Biochemist: A helical tyrosine on the target, a Sel1 repeat protein from Candidatus Methanomethylophilus sp. 1R26, meets both CDR1 and CDR2 of this nanobody binder.
The target is: MYNLAVMYHEGEGVPKDPQKAAEWYGKASDAGHPEAQYNLGLMLLYGNEIPADPQKALSLFEKAAKAGVQDAKDAMKLARERLSDPEQ
The starting nanobody, numbered sequentially, is: QVQLQESGGGLVQPGGSLRLSCAASGSIGSIYLMGWYRQDPGKGRELVALIFSDGNLRYAGSVKGRFTISRDNAKNTVYLEMSSLKPEDTAVYYCNAVAFSPSRYLRNFWGQGTQVTVSS

Computed backbone of the complex, before any changes:
């Protein structure tokens, strides 16, 4: 699930498909995959390829950080800042 | 090891212009986005501008129309052209990059920051 999501997201061996990437990250995230939680969180934080959801992004980053994804700690700070200034 | 090196900060009078540059060194992987944030002491980091790998741009409302972000993919370099600068633009500006590292998850990279001061 996770490796397939990254292939669609980066466009490795297949054309980029960010919507399929988010779908597969979602499945891996629901199964507890911490890197999938983190990557999906970033997509929701930026809202470029899929609609933004900074509250869901923060929740996913918290789960990923608990599971040892160190980059998720900084991402939580960005999500909190986005939530405190919704015009971002 | 990946490093982001900012340059172009400094002191300028209101109404002036500056150009910030940020070059990524090392094996950064496939770039997802590059951009700029800024921070006043005691505050959180504020988004200034982002450029995504698909070419989409994002600007904070406070800088739209005055700042322009651009990218040189051959050099892994992002630029911020700042014009019509105001005292409110005074901050430390941080370069940001997000990339698919060799570990295949998105890695967030930050520069050390460059000071921009707009003195009235």
């Amino acid at each position: 699930m996770y490796n397939l999501a990254v292939m669609y997201h980066e466009g490795e061996g297949v054309p980029k498909d960010p919507q399929k990437a988010a779908e597969w990250y979602g499945k891996a995230s629901d199964a507890g995959h911490p890197e999938a939680q983190y990557n999906l969180g970033l997509m929701l934080l930026y809202g470029n390829e899929i609609p933004a959801d900074p509250q869901k992004a923060l929740s996913l980053f918290e789960k990923a950080a608990k599971a040892g994804v160190q980059d998720a700690k900084d991402a939580m700070k960005l999500a909190r800042e986005r939530l405190s200034d919704p015009e971002q | 090891q990946v490093q982001l090196q900012e340059s172009g900060g400094g002191l300028v009078q209101p109404g002036g212009s500056l150009r910030l540059s940020c070059a990524a060194s090392g094996s950064i992987g496939s770039i997802y986005l590059m951009g700029w944030y800024r921070q006043d002491p005691g505050k959180g980091r504020e988004l200034v501008a982002l450029i995504f790998s698909d070419g989409n741009l994002r600007y904070a409302g406070s800088v739209k129309g005055r700042f322009t972000i651009s990218r040189d993919n051959a050099k892994n370099t992002v630029y911020l052209e700042m014009s019509s600068l105001k005292p409110e633009d005074t901050a430390v500006y941080y370069c940001n990059a997000v990339a698919f590292s060799p570990s295949r998850y998105l890695r967030n990279f930050w520069g050390q920051g460059t000071q921009v001061t707009v003195s009235s």

Structural biologist: That is the target's Tyr46. The binder's CDR3 lies along other helices, around target Tyr38 and Asn39. Every structure and outcome here is computed, without experimental confirmation. Each variant is built on, and compared with, the best design so far.

Biochemist: Predicted gain, loss or no change from S30H+F52T?

Structural biologist: Loss. Ser30 in CDR1 originally hydrogen-bonds to target Glu10, and Phe52 in CDR2 rests against target Tyr46 and Asn48. The variant cannot be placed reliably, so its contacts are unknown.

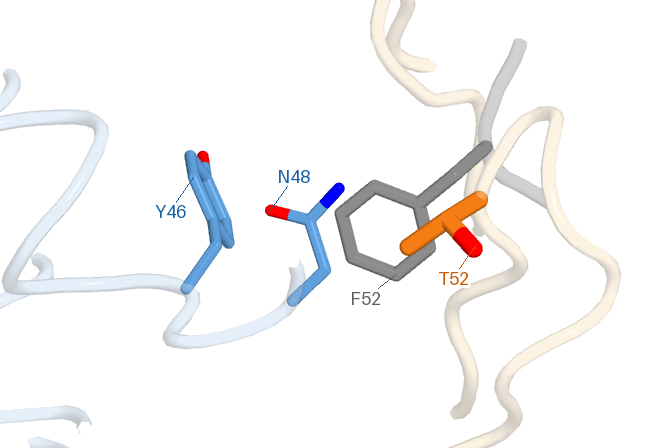
F52T beside target Tyr46 and Asn48, with the old side chain gray, the new one orange and target residues blue. These views use one predicted model apiece and draw its polar contacts as dashes; the description keeps to bonds found in a majority of the models.

Biochemist: Does A99L+R104G, in CDR3, raise, lower or preserve predicted binding?

Structural biologist: Raises it greatly, and both carry forward. Arg104's salt bridge to target Glu12 and backbone bond to Tyr2 give way to a Gly104 backbone bond to target Asn39. Binder Ser103 takes over at Tyr2, and Tyr105 gains a hydrogen bond to target Asp71. Glycine's flexibility may let the loop settle, though Leu99 could contribute despite making no steady contact.

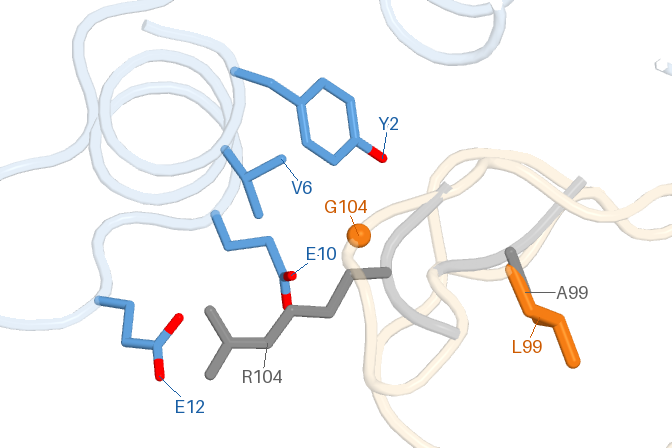
R104G and A99L with target Tyr2, Val6, Glu10 and Glu12.

Biochemist: Is F52T+F100Y predicted to strengthen or weaken binding?

Structural biologist: To weaken it sharply. Tyr100 in CDR3 keeps phenylalanine's contacts with target His9 and Glu10. Thr52 no longer reaches target Tyr46, and its CDR2 neighbours Asp54 and Asn56 lose their hydrogen bonds to target Asn48. The missing ring may unsettle that loop.

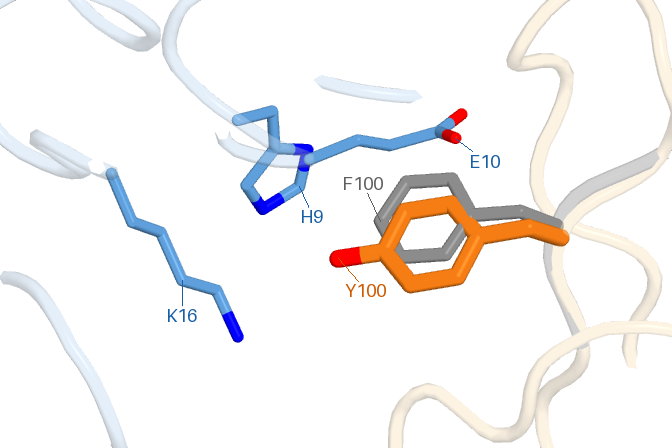
F100Y with target His9, Glu10 and Lys16.

Biochemist: Tell me plainly whether S53G+G104R+Y105V is expected to help or harm binding.

Structural biologist: Harm. Arg104 recovers target Glu12 but gives up Asn39. Of the target residues Tyr105 covers, Glu35, Tyr38, Val69 and Asp71, the smaller valine keeps only Glu35, a likely cost. Gly53 in CDR2 merely drops a faint touch on target Lys16.

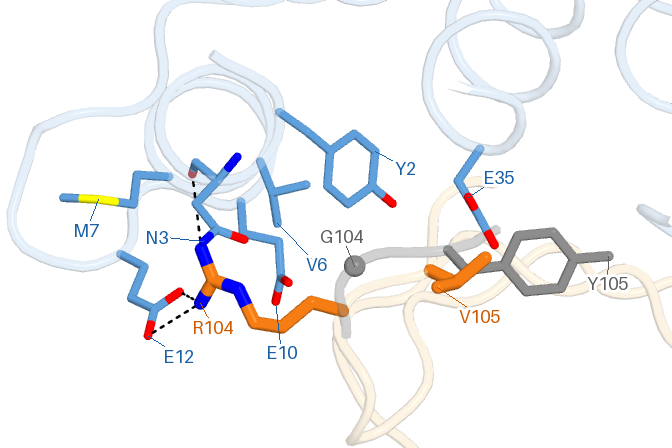
Y105V and G104R with target Tyr2, Val6, Glu12 and Glu35.

Biochemist: How does L33F+F100R+G104M alter predicted recognition of the target?

Structural biologist: It worsens greatly. Phe33 in CDR1 still meets target Tyr46, and Arg100 adds bonds to target His9 and Glu10. But Met104 exchanges target Asn39 for Tyr2, whose backbone bonds from binder Ser103 and Tyr105 disappear. The new polar contacts apparently cannot offset a rearranged CDR3.

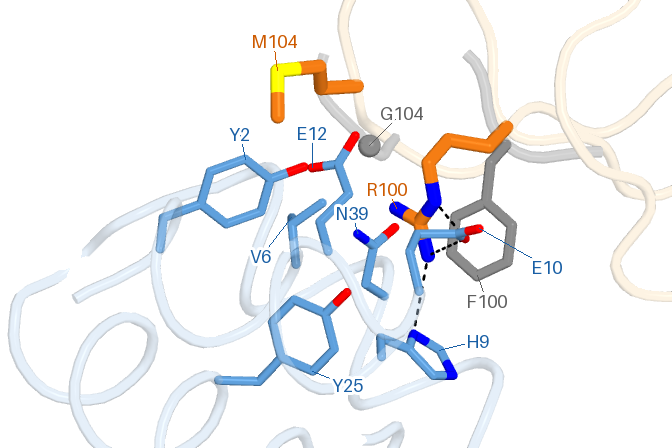
F100R and G104M with target Tyr2, His9, Glu10 and Asn39.

Biochemist: Is F52L+Y59F+Y105F a predicted gain, a loss or neither?

Structural biologist: A loss. Phe105 keeps the ring contacts but lacks the hydroxyl to bond with target Asp71. Leu52 loses target Tyr46, and binder Asp54 and Asn56 again release target Asn48. Either could matter. Position 59 in CDR2 makes no steady contact.

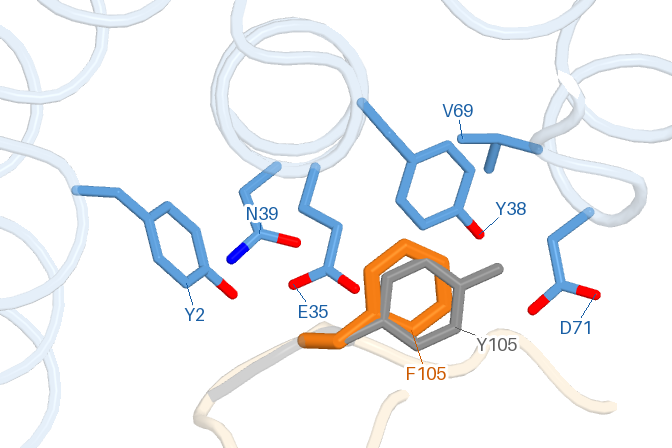
Y105F with target Glu35, Tyr38, Val69 and Asp71.

Biochemist: Would L33R+Y59K raise, lower or preserve modelled binding?

Structural biologist: Raise it, so both are kept. Arg33, with its long aliphatic stem, lies against target Tyr46 as leucine does. Framework Tyr37 and Leu47 now reach Tyr46 too, Tyr37 with a hydrogen bond, while binder Tyr32 and Phe52 lose touch with it. Lys59 has no steady contact, so the cause is unclear.

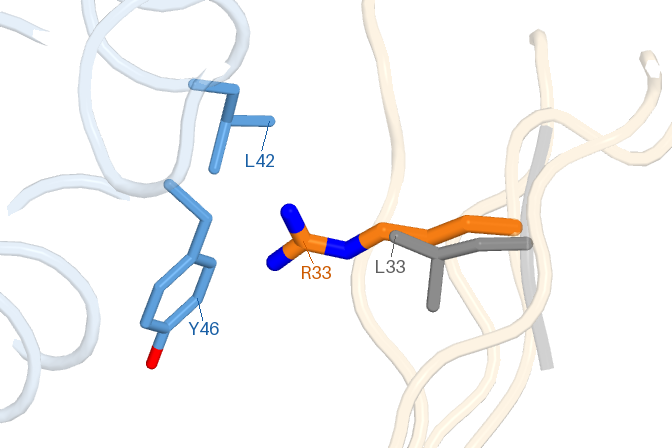
L33R with target Leu42 and Tyr46.

Biochemist: Should R33V+D54H+Y105N strengthen or weaken predicted binding?

Structural biologist: Weaken it. Val33 still meets target Tyr46, but binder Tyr37 no longer does. His54 trades aspartate's bond to target Asn48 for contact with Glu49. Asn105 reaches target Tyr2 and Glu35 but abandons Tyr38, Val69 and Asp71, suggesting that a small polar group cannot replace the ring.

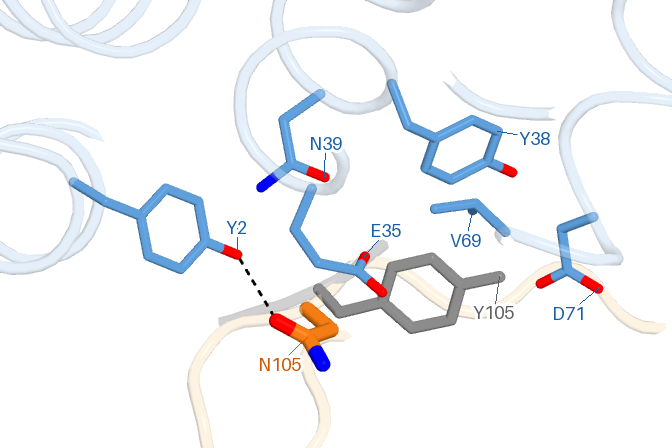
Y105N with target Tyr2, Glu35, Tyr38, Val69 and Asp71.

Biochemist: Does N56S+F100R+L106I help or harm in the predictions?

Structural biologist: It harms considerably, leaving no trustworthy binding geometry. In the best design so far, Asn56 bonds to target Asn48, Phe100 covers target His9 and Glu10, and CDR3's Leu106 nestles against target Asn39 and Leu42. With all of them changed, none can be singled out.

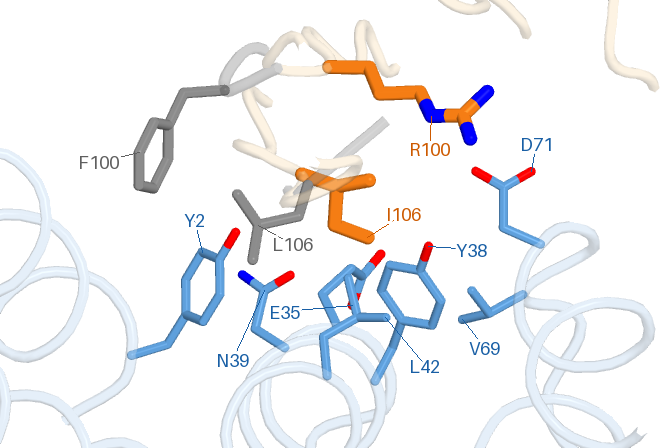
L106I and F100R with target Tyr38, Asn39 and Leu42.

Biochemist: What does Y32R+D54T+Y105S do to computed recognition?

Structural biologist: It becomes much worse, and the complex is too uncertain to read. The substitutions remove CDR1's Tyr32, which touches target His9 and hydrogen-bonds to Glu49, along with Asp54 at target Asn48 and the Tyr105 ring. Disturbing every loop together may leave too little support.

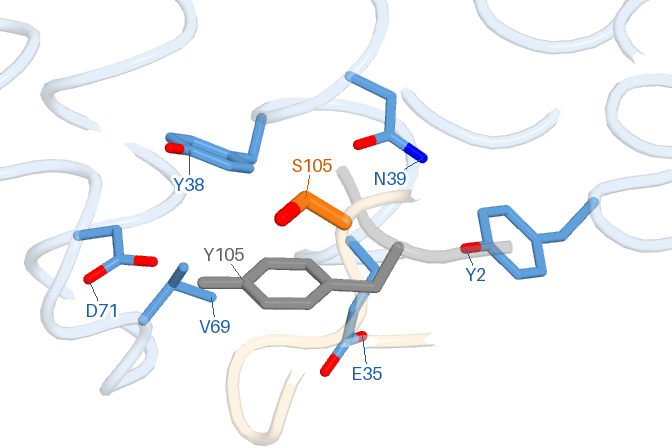
Y105S with target Glu35, Tyr38, Val69 and Asp71.

Biochemist: Gain, loss or no change predicted for F100L+L106Y?

Structural biologist: A large loss, with no dependable placement. Leucine lacks Phe100's flat face for target His9. Tyrosine may be too bulky where Leu106 meets target Leu42 and bonds through its backbone to target Tyr38 and Asn39. Both explanations are inferences.

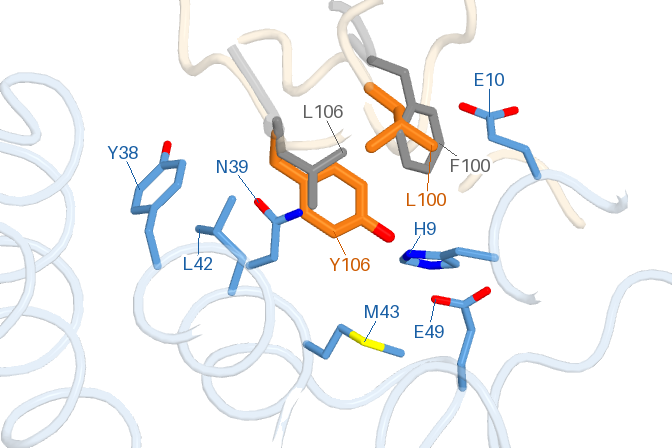
L106Y and F100L with target His9, Glu10, Asn39 and Leu42.

Biochemist: Is R58Q+L106I expected to raise, lower or preserve binding?

Structural biologist: Lower it greatly, again without a credible arrangement. Arg58 in CDR2 bonds to the backbone of target Tyr46 and Gln88, despite sitting near target Arg82. Glutamine removes that like charge but has less reach. Isoleucine branches next to the backbone, which might disturb position 106's bonds.

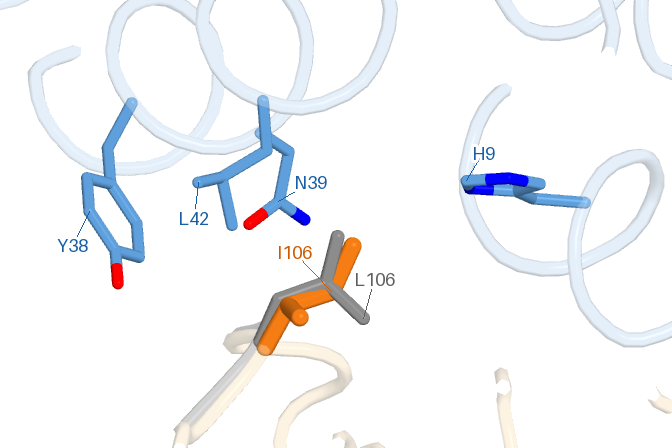
L106I with target His9, Tyr38, Asn39 and Leu42.

Biochemist: Is R33L+S53G+V98L predicted to strengthen or weaken binding?

Structural biologist: To strengthen it, and all three carry forward. In CDR3, Val98 only grazes target Leu42, whereas the longer Leu98 makes firm hydrophobic contact, a plausible source of the gain. Restored Leu33 stays against target Tyr46, and binder Phe52 returns there as Leu47 withdraws. Gly53 gives up the faint contact with target Lys16.

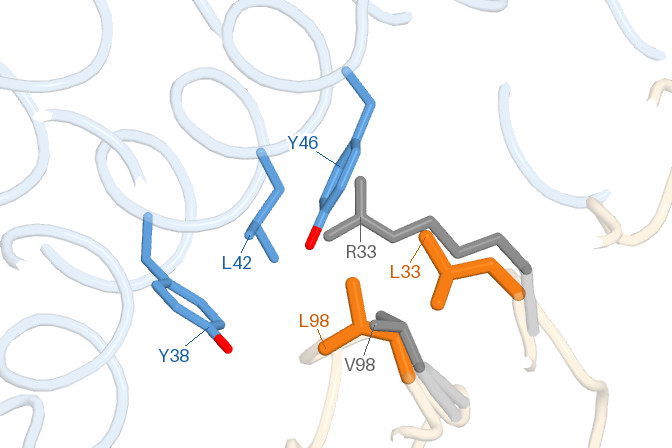
R33L and V98L with target Tyr38, Leu42 and Tyr46.

Biochemist: Would F52I+R107Y help or harm modelled binding?

Structural biologist: Harm it greatly. Ile52 leaves target Tyr46 for Glu49 while keeping Asn48. Binder Asp54 switches from target Asn48 to a salt bridge with Lys16, and framework Tyr37 loses target Tyr46 and Leu78. In CDR3, Tyr107 forfeits arginine's slight contact with target Asp71. Again, losing the ring seems to shift CDR2.

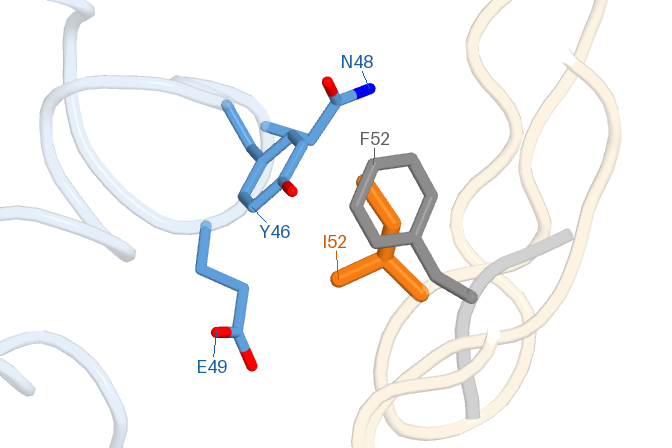
F52I with target Tyr46, Asn48 and Glu49.

Biochemist: How does predicted recognition respond to F52L+G104N?

Structural biologist: It worsens sharply, and the binder's position becomes uncertain. The variant removes the ring at target Tyr46 and adds a side chain where glycine bonds to target Asn39. Both positions seem intolerant of change, though neither is tested alone.

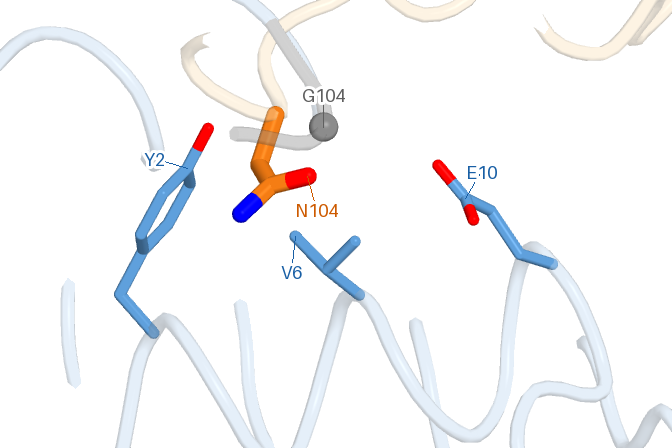
G104N with target Tyr2, Val6 and Glu10.

Biochemist: Is L98F+R107W a computed gain, a loss or neither?

Structural biologist: A loss. Phe98 keeps target Leu42 and adds Tyr46, while Trp107, like arginine, only brushes target Asp71. However, binder Asn108 loses its backbone bond to Asp71, and framework Trp110 stops resting against target Asp74. The extra bulk may displace the base of CDR3.

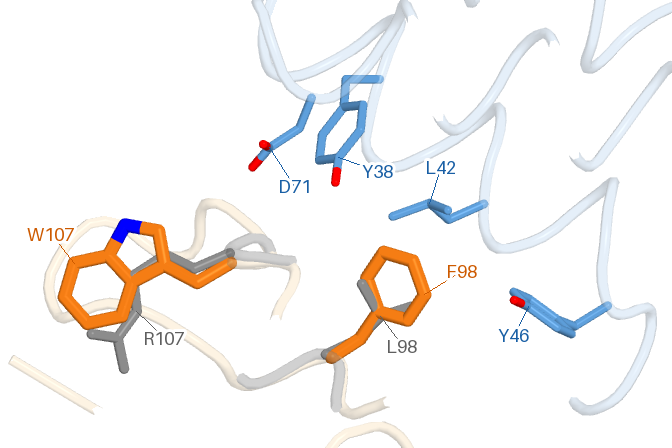
L98F and R107W with target Tyr38, Leu42, Tyr46 and Asp71.

Biochemist: Which design is best overall?

Structural biologist: The one carrying S53G+Y59K+V98L+A99L+R104G. Its interface is confidently modelled, and its predicted binding is far better than the starting design's.
Its sequence is: QVQLQESGGGLVQPGGSLRLSCAASGSIGSIYLMGWYRQDPGKGRELVALIFGDGNLRKAGSVKGRFTISRDNAKNTVYLEMSSLKPEDTAVYYCNALLFSPSGYLRNFWGQGTQVTVSS

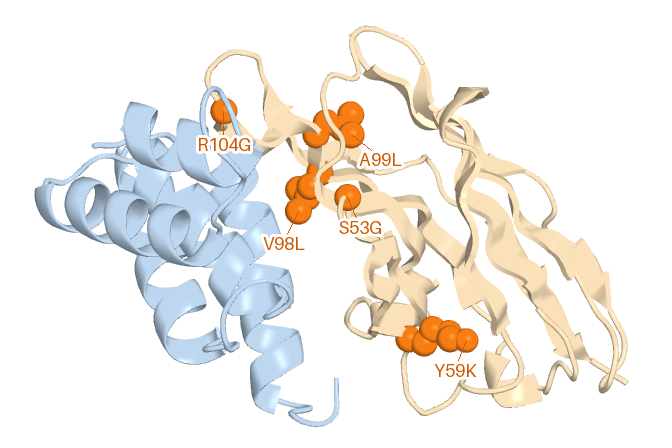
The whole final complex, with the target pale blue, the binder pale orange and side chains that differ from the start as orange spheres.

Biochemist: So what does this target want from a binder?

Structural biologist: The predictions favor surrounding target Tyr46 with binder Leu33, Leu50 and aromatic Phe52, plus hydrogen bonds from Tyr37 and Arg58. Short polar Asp54 and Asn56 suit target Asn48, while the rings of Tyr32 and Phe100 cover target His9 and its acidic neighbours.

In CDR3, they favor leucines at 98 and 106 against target Leu42, glycine at 104 bonding to target Asn39, and tyrosine at 105, its ring across target Tyr38 and Val69 and its hydroxyl toward Asp71. Binder Asn108 and Trp110 complete the interface at target Asp71, Asp74 and Leu78.

Because the substitutions come in groups, individual preferences remain inferences. Still, the predictions argue against replacing binder Phe52, Phe100, Tyr105 or Leu106, adding aromatic bulk at 98 or 107, and giving 104 a side chain, even one that gains a salt bridge.